# Building a helical binder around a tryptophan on an amidohydrolase

Let's begin with a tryptophan. It sits on a helix of our target, an amidohydrolase from Planctomycetota, where a 78-residue minibinder meets it with two helices. The sequence we use may be just one domain of the enzyme.

Here is the target: MGVDQDTAPVPLEESRQSNTVTNQMDPSIEPMSRVRAIDTEITHVWMVRTFLKHCDEAEDDEDLRDIVRDLYDFILAVGPVDEVEDPAVYLKLAKKKVSKLRKATELYEAIQPEVSGHTNFVMAARSLRTAVDRIAHWISS

And here is the starting binder: MSEYELLEKAEDLEWEAAMLYFYLKYNPKRGKISEDKLEKLLEIIFKAVFGSKNLEVAIEKLQKAIEILKEEIKKERQ

Modelled complex:
């Protein structure tokens, strides 16, 4: 069997094509790939949480403190991606916790104009909404 | 440096990294830094906090990320 002469284009290339078809926007993608996609979005959730935790506006705002806690609780509940042993367990736990994450997002969107109109607060709401919608997408099989 | 002082330093650096990242990402004049580079910087900051084996490593990684963030902001002012 020589180098590539037996890889006549038709049969093996069609097998290769199958891999290409499944590489994007398919929630049935391998569970660990979905976990990594969720972890990417968690970095955005964490950054918004970190900004809100340390801003002066949070010192006297009970809703902001609740939002900060609820965002962080999601991150802690699923744990570091590097420690994931079973992606199905990770996805099940993420699914269990995502409702509270969504509610925290909705609350921040509702109060953000009263908290501050500054660009950082406005764009934190956009970033959080985008990240949380994507997390919910990857949780769905 | 005591463990308590290391914790305070790490918290200060975490906050500084977050503020610089938000400024850079949402600055209306952000023209030169790509979204791909911003995603990589966010990953570095996040892993510094959640992936470092100890506080000294976390501080070192945060300081490096802050240096990069400051350099990118400086480029936008030129």
């Amino acid at each position: 069997m020589g180098v590539d002469q037996d890889t006549a284009p038709v049969p093996l290339e069609e097998s290769r094509q199958s891999n290409t078809v499944t590489n994007q926007m398919d929630p049935s993608i391998e569970p660990m790939s979905r976990v990594r996609a969720i972890d990417t979005e968690i970095t955005h959730v964490w950054m918004v949480r970190t900004f809100l935790k340390h801003c002066d506006e949070a010192e006297d705002d009970e809703d902001l403190r609740d939002i900060v806690r609820d965002l962080y609780d999601f991150i802690l509940a699923v744990g570091p991606v590097d420690e994931v042993e079973d992606p199905a367990v990770y996805l099940k736990l993420a699914k269990k916790k995502v409702s509270k994450l969504r509610k925290a997002t909705e609350l921040y969107e509702a109060i953000q104009p009263e908290v501050s109109g500054h660009t950082n607060f406005v764009m934190a709401a956009r970033s959080l909404r985008t990240a949380v919608d994507r997390i919910a997408h990857w949780i769905s099989s | 440096m005591s463990e308590y002082e290391l914790l305070e330093k790490a918290e200060d650096l975490e906050w500084e990294a977050a503020m610089l990242y938000f400024y850079l990402k949402y600055n209306p004049k952000r023209g030169k830094i790509s979204e791909d580079k911003l995603e990589k910087l966010l990953e570095i900051i996040f892993k510094a906090v959640f992936g470092s084996k100890n506080l000294e490593v976390a501080i070192e990684k945060l300081q490096k990320a802050i240096e990069i963030l400051k350099e990118e902001i400086k480029k936008e002012r030129q």

Every structure and binding effect you will see is a computed prediction, with no laboratory measurement behind it.

That tryptophan is the target's Trp46. Nearby on the target lie greasy Met47 and Phe51, polar His44, Thr50 and His54, and positively charged Arg49 and Lys53. A script chooses the binder mutations, and we compare each result with the best so far, our working design.

## Glutamine in place of Tyr21, proline in place of Glu39

With these two mutations, the complex is predicted to form less readily, so we keep the starting binder. Tyr21, on the binder's first helix, rests against the target's Met47, while Glu39, on the second, hydrogen-bonds to the target's His44. The variant cannot be placed reliably. Glutamine offers less greasy surface and proline cannot make that bond, so either could be responsible.

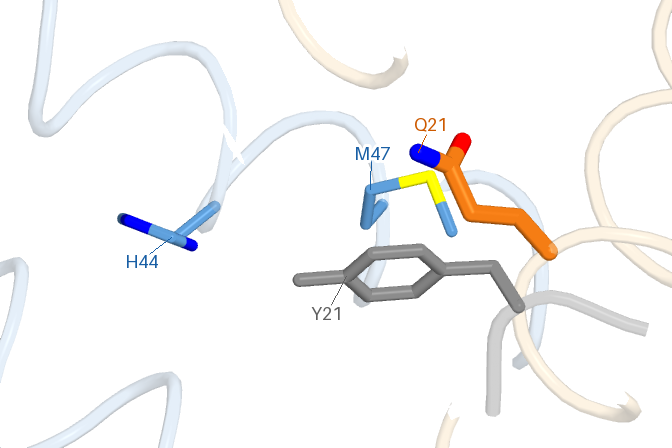
Glutamine in place of Tyr21 near the target's His44 and Met47, with the old side chain gray, the new one orange and target residues blue. Each close-up shows one of several predicted models, with close polar atoms joined by dashes; only those that persist from model to model count as bonds in the text.

## Aspartate in place of Glu11, isoleucine in place of Ala18

Predicted binding after this first-helix pair is better, and it becomes our working design. Aspartate keeps the salt bridge to the target's Lys53. Where alanine reached only the target's Thr50, isoleucine also meets Trp46 and Met47, although the binder's Phe22 and Ile45 lose some contact. Filling a hydrophobic gap is a plausible explanation, but we cannot divide the credit.

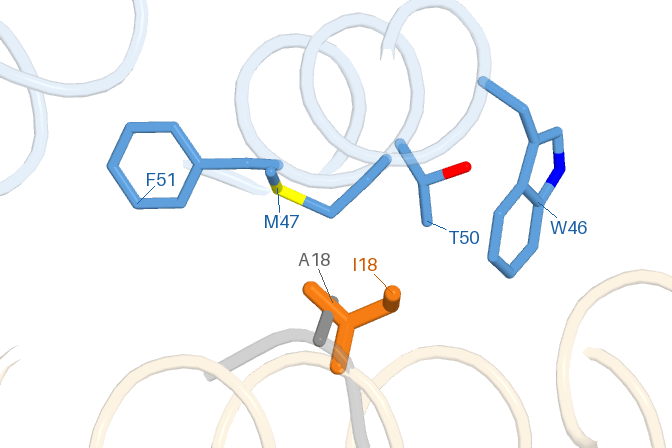
Isoleucine in place of Ala18, with the target's Trp46, Met47, Thr50 and Phe51.

## Leucine in place of Phe22, threonine in place of Phe46

Here computed affinity is roughly maintained, and the working design stands. On the first helix, leucine keeps the target's Met47 and Phe51 but lets go of Asn120. On the second, threonine holds only the target's Thr43, where the ring also reached Ile42, Trp46 and Ile75. The contacts do not explain why these losses cost so little.

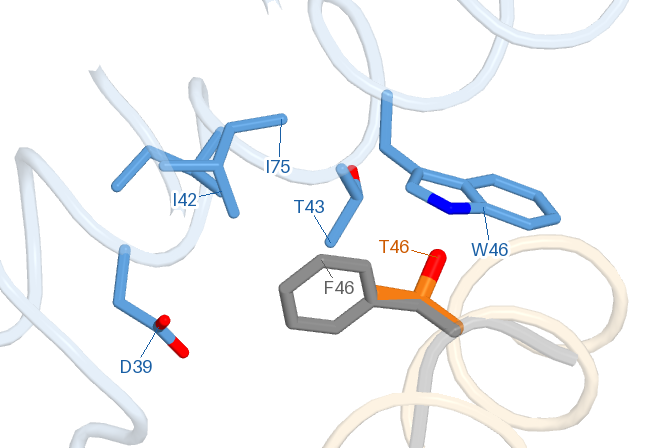
Threonine in place of Phe46, with the target's Asp39, Ile42, Thr43, Trp46 and Ile75.

## Tyrosine in place of Trp15, lysine in place of Phe50

Upon these mutations the modelled complex forms less readily, and we drop both. The binder's Trp15 lies against the target's Phe51 and His54, and its Phe50 against the target's Trp46, Tyr72 and Ile75. We get no trustworthy structure, so I can only suggest that a smaller ring, a charge on a greasy patch, or both are to blame.

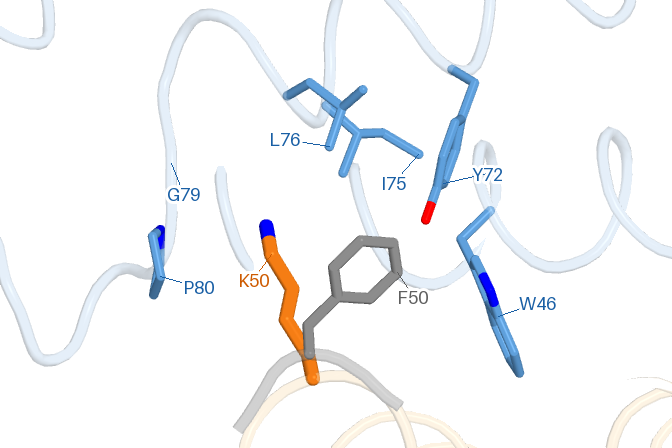
Lysine in place of Phe50, with the target's Trp46, Tyr72, Ile75, Leu76, Gly79 and Pro80.

## Tyrosine in place of Asp11

Binding is predicted to be worse than for the working design, so aspartate stays. The new arrangement is uncertain, but a neutral ring cannot form the salt bridge with the target's Lys53. Both glutamate and aspartate can, which suggests that the negative charge matters.

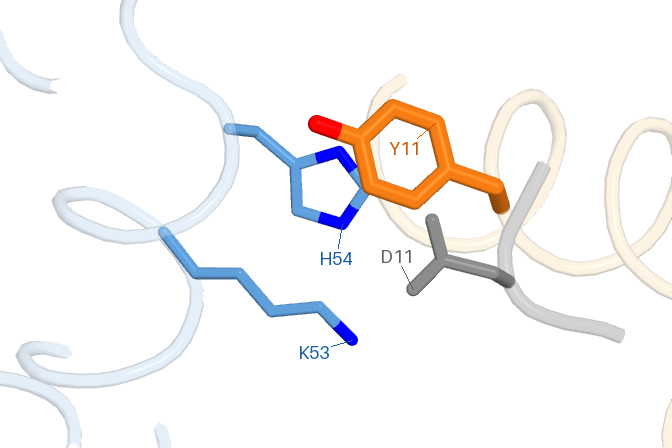
Tyrosine in place of Asp11, with the target's Lys53 and His54.

## Tyrosine in place of Glu14, isoleucine in place of Phe50

Computed affinity worsens sharply, and we keep neither mutation. The binder's Glu14 lies along the target's Trp46 and Thr50 while pairing with Arg49 and Lys53. Tyrosine removes that charge, and isoleucine removes the ring beside the target's Trp46, Tyr72 and Ile75. No dependable binding geometry emerges, and either loss may contribute.

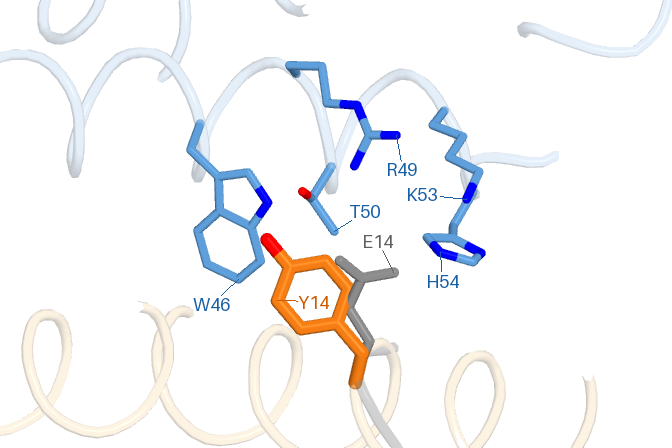
Tyrosine in place of Glu14, laid onto the earlier design's pose, with the target's Trp46, Arg49, Thr50, Lys53 and His54.

## Methionine in place of Phe22

The complex is now predicted to form far more readily, giving us a new working design. Notice that methionine touches the same target residues as the ring did: Met47, Phe51 and Asn120. What is new is a hydrogen bond from the binder's Tyr26 to the target's Ser127. Perhaps the flexible side chain lets this end of the helix settle closer.

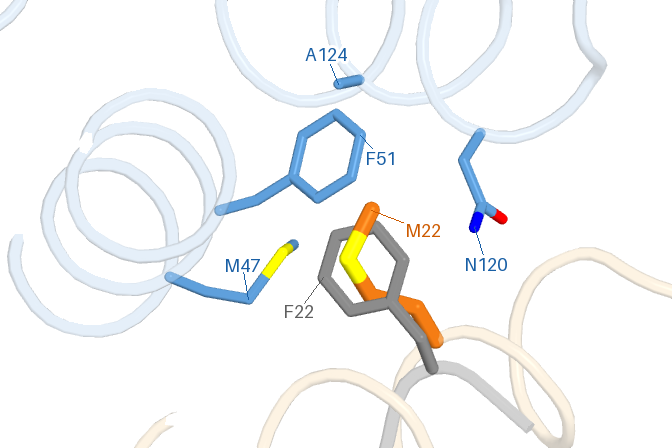
Methionine in place of Phe22, with the target's Met47, Phe51, Asn120 and Ala124.

## Leucine in place of Trp15

Modelled binding is worse, so we retain tryptophan. Its broad ring covers the target's Phe51, His54 and Cys55, whereas leucine reaches only His54. The binder's Ile18 also loses touch with the target's Phe51. Leucine seems too small to cover this surface.

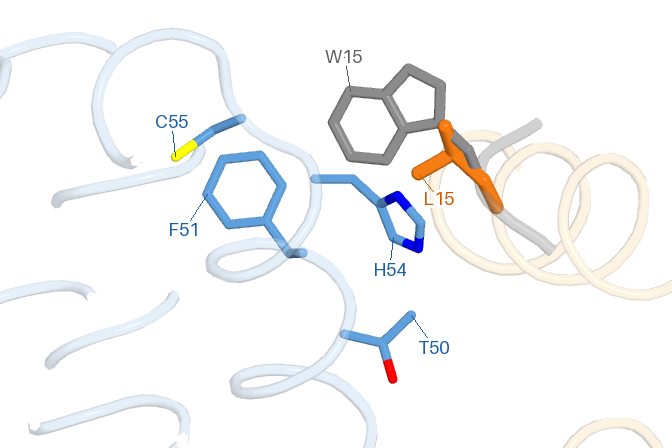
Leucine in place of Trp15, with the target's Thr50, Phe51, His54 and Cys55.

## Arginine in place of Glu14, leucine in place of Glu39

Predicted affinity falls steeply, and the working design is unchanged. The binder's Glu14 had lain against the target's Trp46 and Thr50, and its Glu39 had bonded to the target's His44. With no credible placement to inspect, we can only suspect a positive charge near the target's Arg49, the missing hydrogen bond, or both.

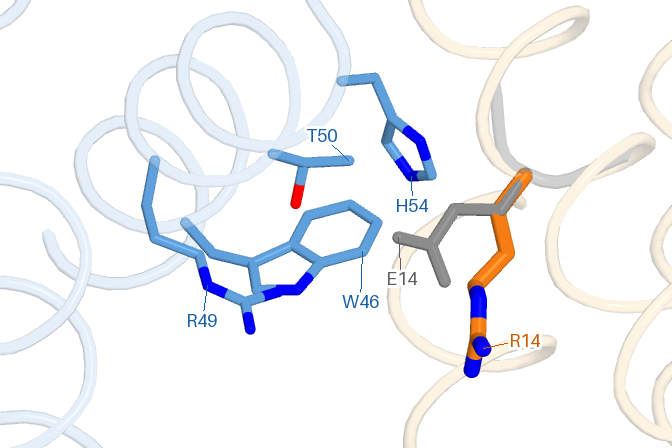
Arginine in place of Glu14, laid onto the earlier design's pose, with the target's Trp46, Arg49, Thr50 and His54.

## Tyrosine in place of Phe46

The computed complex forms about as readily as before, and we stay with phenylalanine. Both rings sit against the target's Ile42, Thr43 and Trp46. Apparently there is room for the hydroxyl, but it gains nothing.

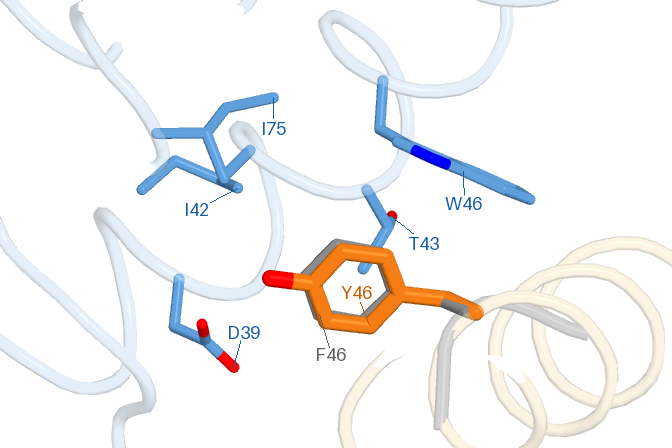
Tyrosine in place of Phe46, with the old binder laid onto the new pose beside the target's Asp39, Ile42, Thr43, Trp46 and Ile75.

## Methionine in place of Ile18

Binding is expected to be far worse, so this mutation is discarded. Methionine still meets the target's Trp46, Met47 and Thr50 but loses Phe51, and the binder's Met22 comes away from the target's Met47. My reading is that a long chain fits poorly here and disturbs its neighbor.

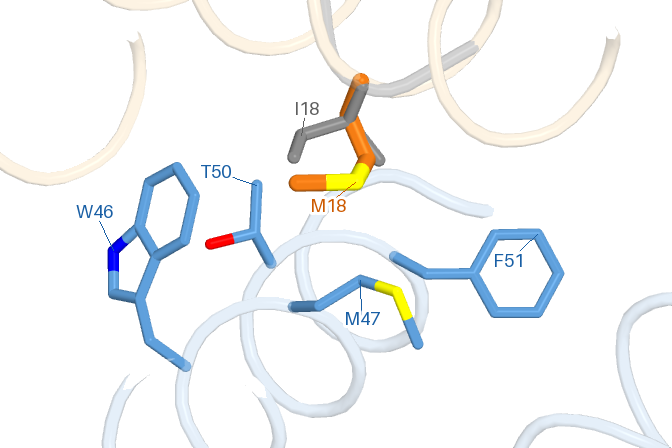
Methionine in place of Ile18, with the old binder laid onto the new pose beside the target's Trp46, Met47, Thr50 and Phe51.

## Valine in place of Phe46

Modelled affinity worsens greatly, and phenylalanine remains. Valine keeps the target's Thr43 and Trp46 but no longer reaches Ile42. It is tempting to blame size, but remember that the similarly small threonine was tolerated, alongside a second mutation in an earlier binder. The contacts do not resolve that difference.

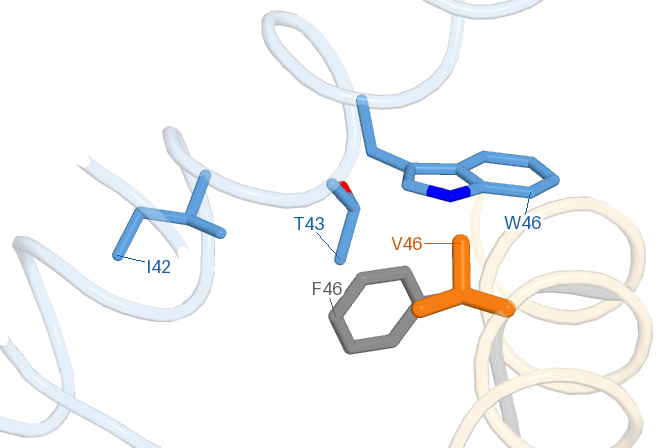
Valine in place of Phe46, with the target's Ile42, Thr43 and Trp46.

## Isoleucine in place of Phe50

With this mutation alone, the complex is predicted to form less readily, and we leave it behind. Isoleucine still touches the target's Trp46 and Tyr72, but the binder shifts, and its Glu14 picks up a salt bridge to the target's Lys53. That is not enough to compensate. A flat ring probably suits these aromatic neighbors better.

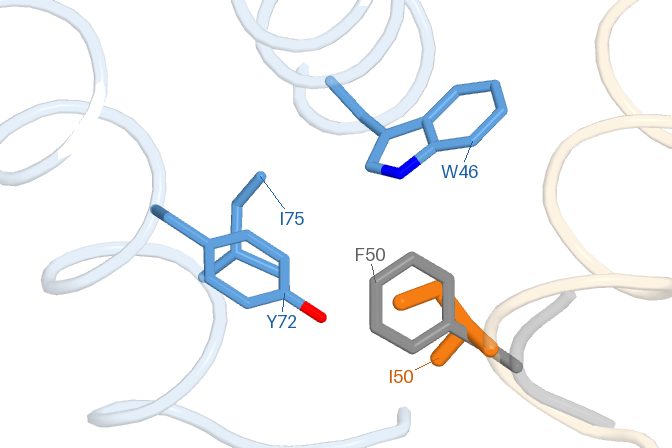
Isoleucine in place of Phe50, with the target's Trp46, Tyr72 and Ile75.

## Valine in place of Ile18

Computed binding is better, and valine joins the working design. It retains the target's Trp46, Thr50 and Phe51 while giving up Met47. So touching more is not always an advantage. Taking alanine, isoleucine and methionine into account, I infer a snug space that suits a compact, branched side chain.

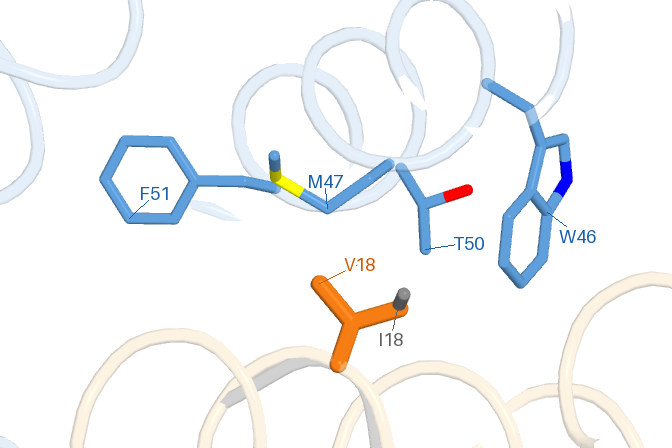
Valine in place of Ile18, with the old binder laid onto the new pose beside the target's Trp46, Met47, Thr50 and Phe51.

## Lysine in place of Phe50

On its own, this mutation greatly worsens predicted affinity, so we do not keep it. Lysine makes a hydrogen bond to the target's Tyr72 but forfeits the ring's close fit with Trp46, Tyr72 and Ile75. That polar link appears to be poor payment for the hydrophobic surface lost.

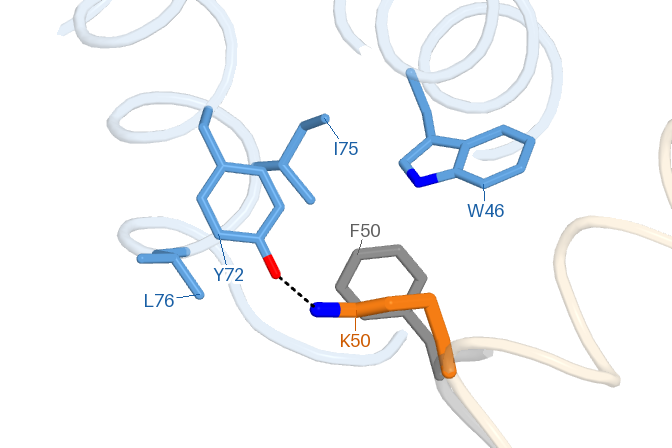
Lysine in place of Phe50, with the target's Trp46, Tyr72, Ile75 and Leu76.

## Proline in place of Glu14, threonine in place of Ile45

The modelled complex forms far less readily, and both mutations are dropped. The binder's Glu14 and Ile45 each touch the target's Trp46, and the glutamate also pairs with the target's Arg49. We have no reliable structure for the variant. Proline removes a charge and can disrupt a helix, while threonine is less greasy, so both are suspects.

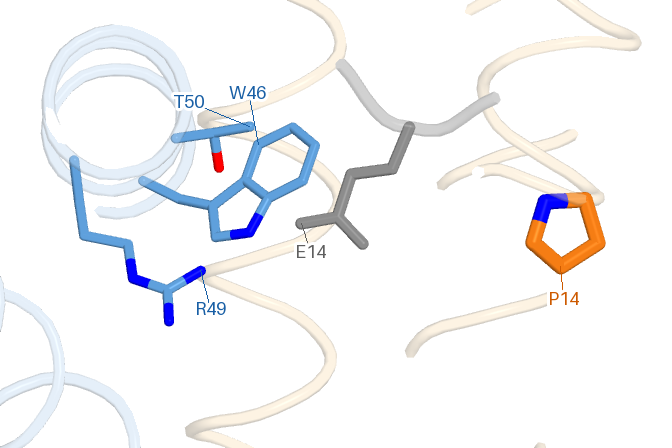
Proline in place of Glu14, laid onto the earlier design's pose, with the target's Trp46, Arg49 and Thr50.

## Leucine in place of Met22, arginine in place of Leu42

Predicted binding is far worse, and the working design holds. The new leucine keeps the target's Phe51 but loses Met47 and Asn120. Arginine, on the second helix, preserves contact with the target's Thr43, His44 and Met47 and adds hydrogen bonds to Thr43 and His44. Meanwhile, the binder's Tyr26 and Glu39 lose their bonds to the target's Ser127 and His44. The losses seem to outweigh the gains, though we cannot assign them to one mutation.

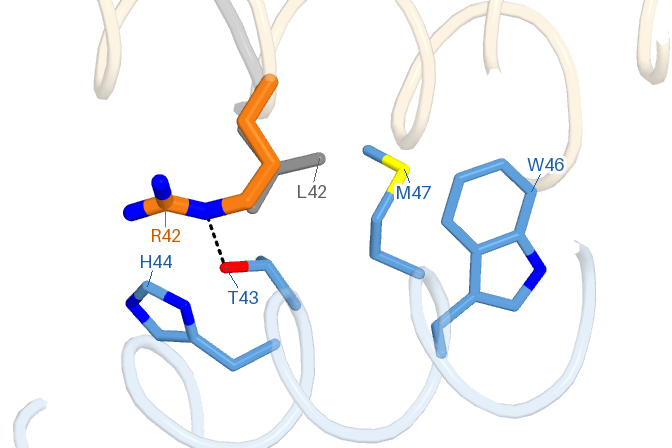
Arginine in place of Leu42, with the target's Thr43, His44, Trp46 and Met47.

## Arginine in place of Glu14

Taken alone, this mutation sends computed affinity sharply down, so glutamate stays. Arginine only grazes the target's Trp46 and Thr50, and the salt bridge to Arg49 is gone. The binder's Asp11 also trades its bridge to the target's Lys53 for contact with His54. Repulsion from this positive patch is a likely cause.

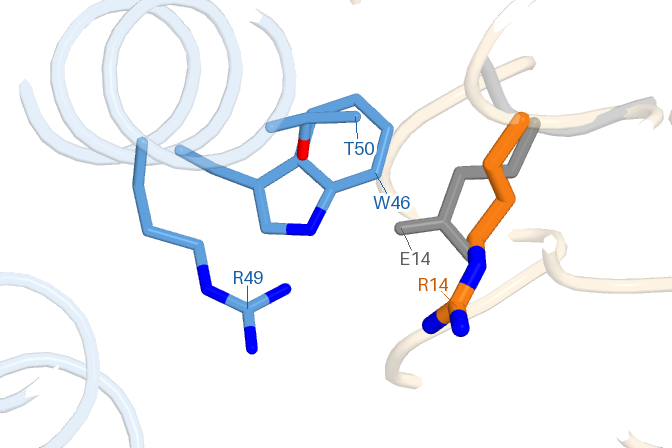
Arginine in place of Glu14, with the target's Trp46, Arg49 and Thr50.

## Asparagine in place of Gly51

The complex is predicted to form about as readily, and we keep glycine. This binder loop position had no lasting contact with the target, and asparagine adds a hydrogen bond to the target's Asp82. At the edge of the interface, such a bond may do little more than replace one with water.

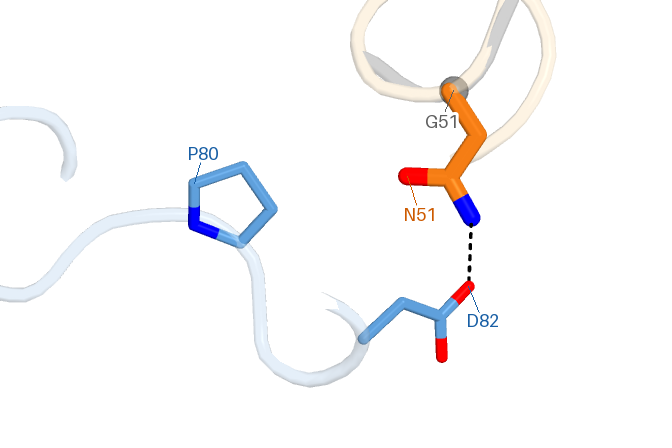
Asparagine in place of Gly51, with the target's Pro80 and Asp82.

## What this target asks of a binder

Our best design carries aspartate in place of Glu11, valine in place of Ala18 and methionine in place of Phe22. It is predicted to bind far better than the starting binder, with a confidently modelled interface.

Here is its sequence: MSEYELLEKADDLEWEAVMLYMYLKYNPKRGKISEDKLEKLLEIIFKAVFGSKNLEVAIEKLQKAIEILKEEIKKERQ

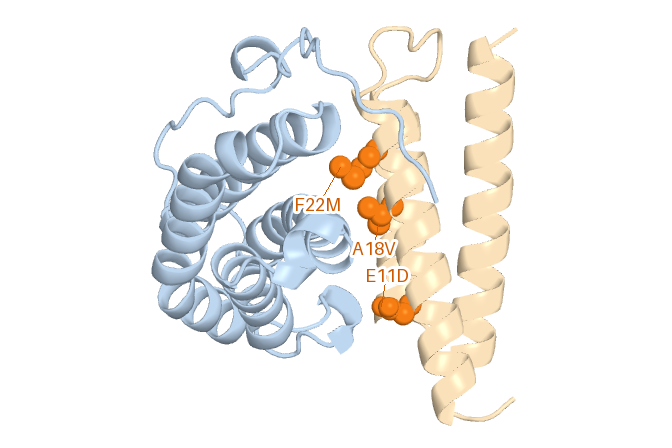
The whole final complex, with the target pale blue, the binder pale orange and the side chains that differ from the start as orange spheres.

So we return to the target's Trp46. The predictions favor surrounding it with the binder's Glu14, Val18, Ile45, Phe46, Val49 and Phe50. Binder position 18 does best with a compact, branched side chain, and position 50 with an aromatic ring. Position 46 accepts phenylalanine or tyrosine, while smaller residues give mixed results.

Around the target's Met47 and Phe51, the predictions favor flexible methionine at binder position 22 and broad tryptophan at 15, which also covers the target's His54. Facing the target's Lys53 and Arg49, they favor acids at binder positions 11 and 14. The binder's Tyr21, Tyr26, Glu39 and Leu42 complete much of the interface, though none was varied alone.

The predictions argue against a positive charge at binder position 14 or 50, a long chain at 18, and trading a close hydrophobic fit for a new hydrogen bond.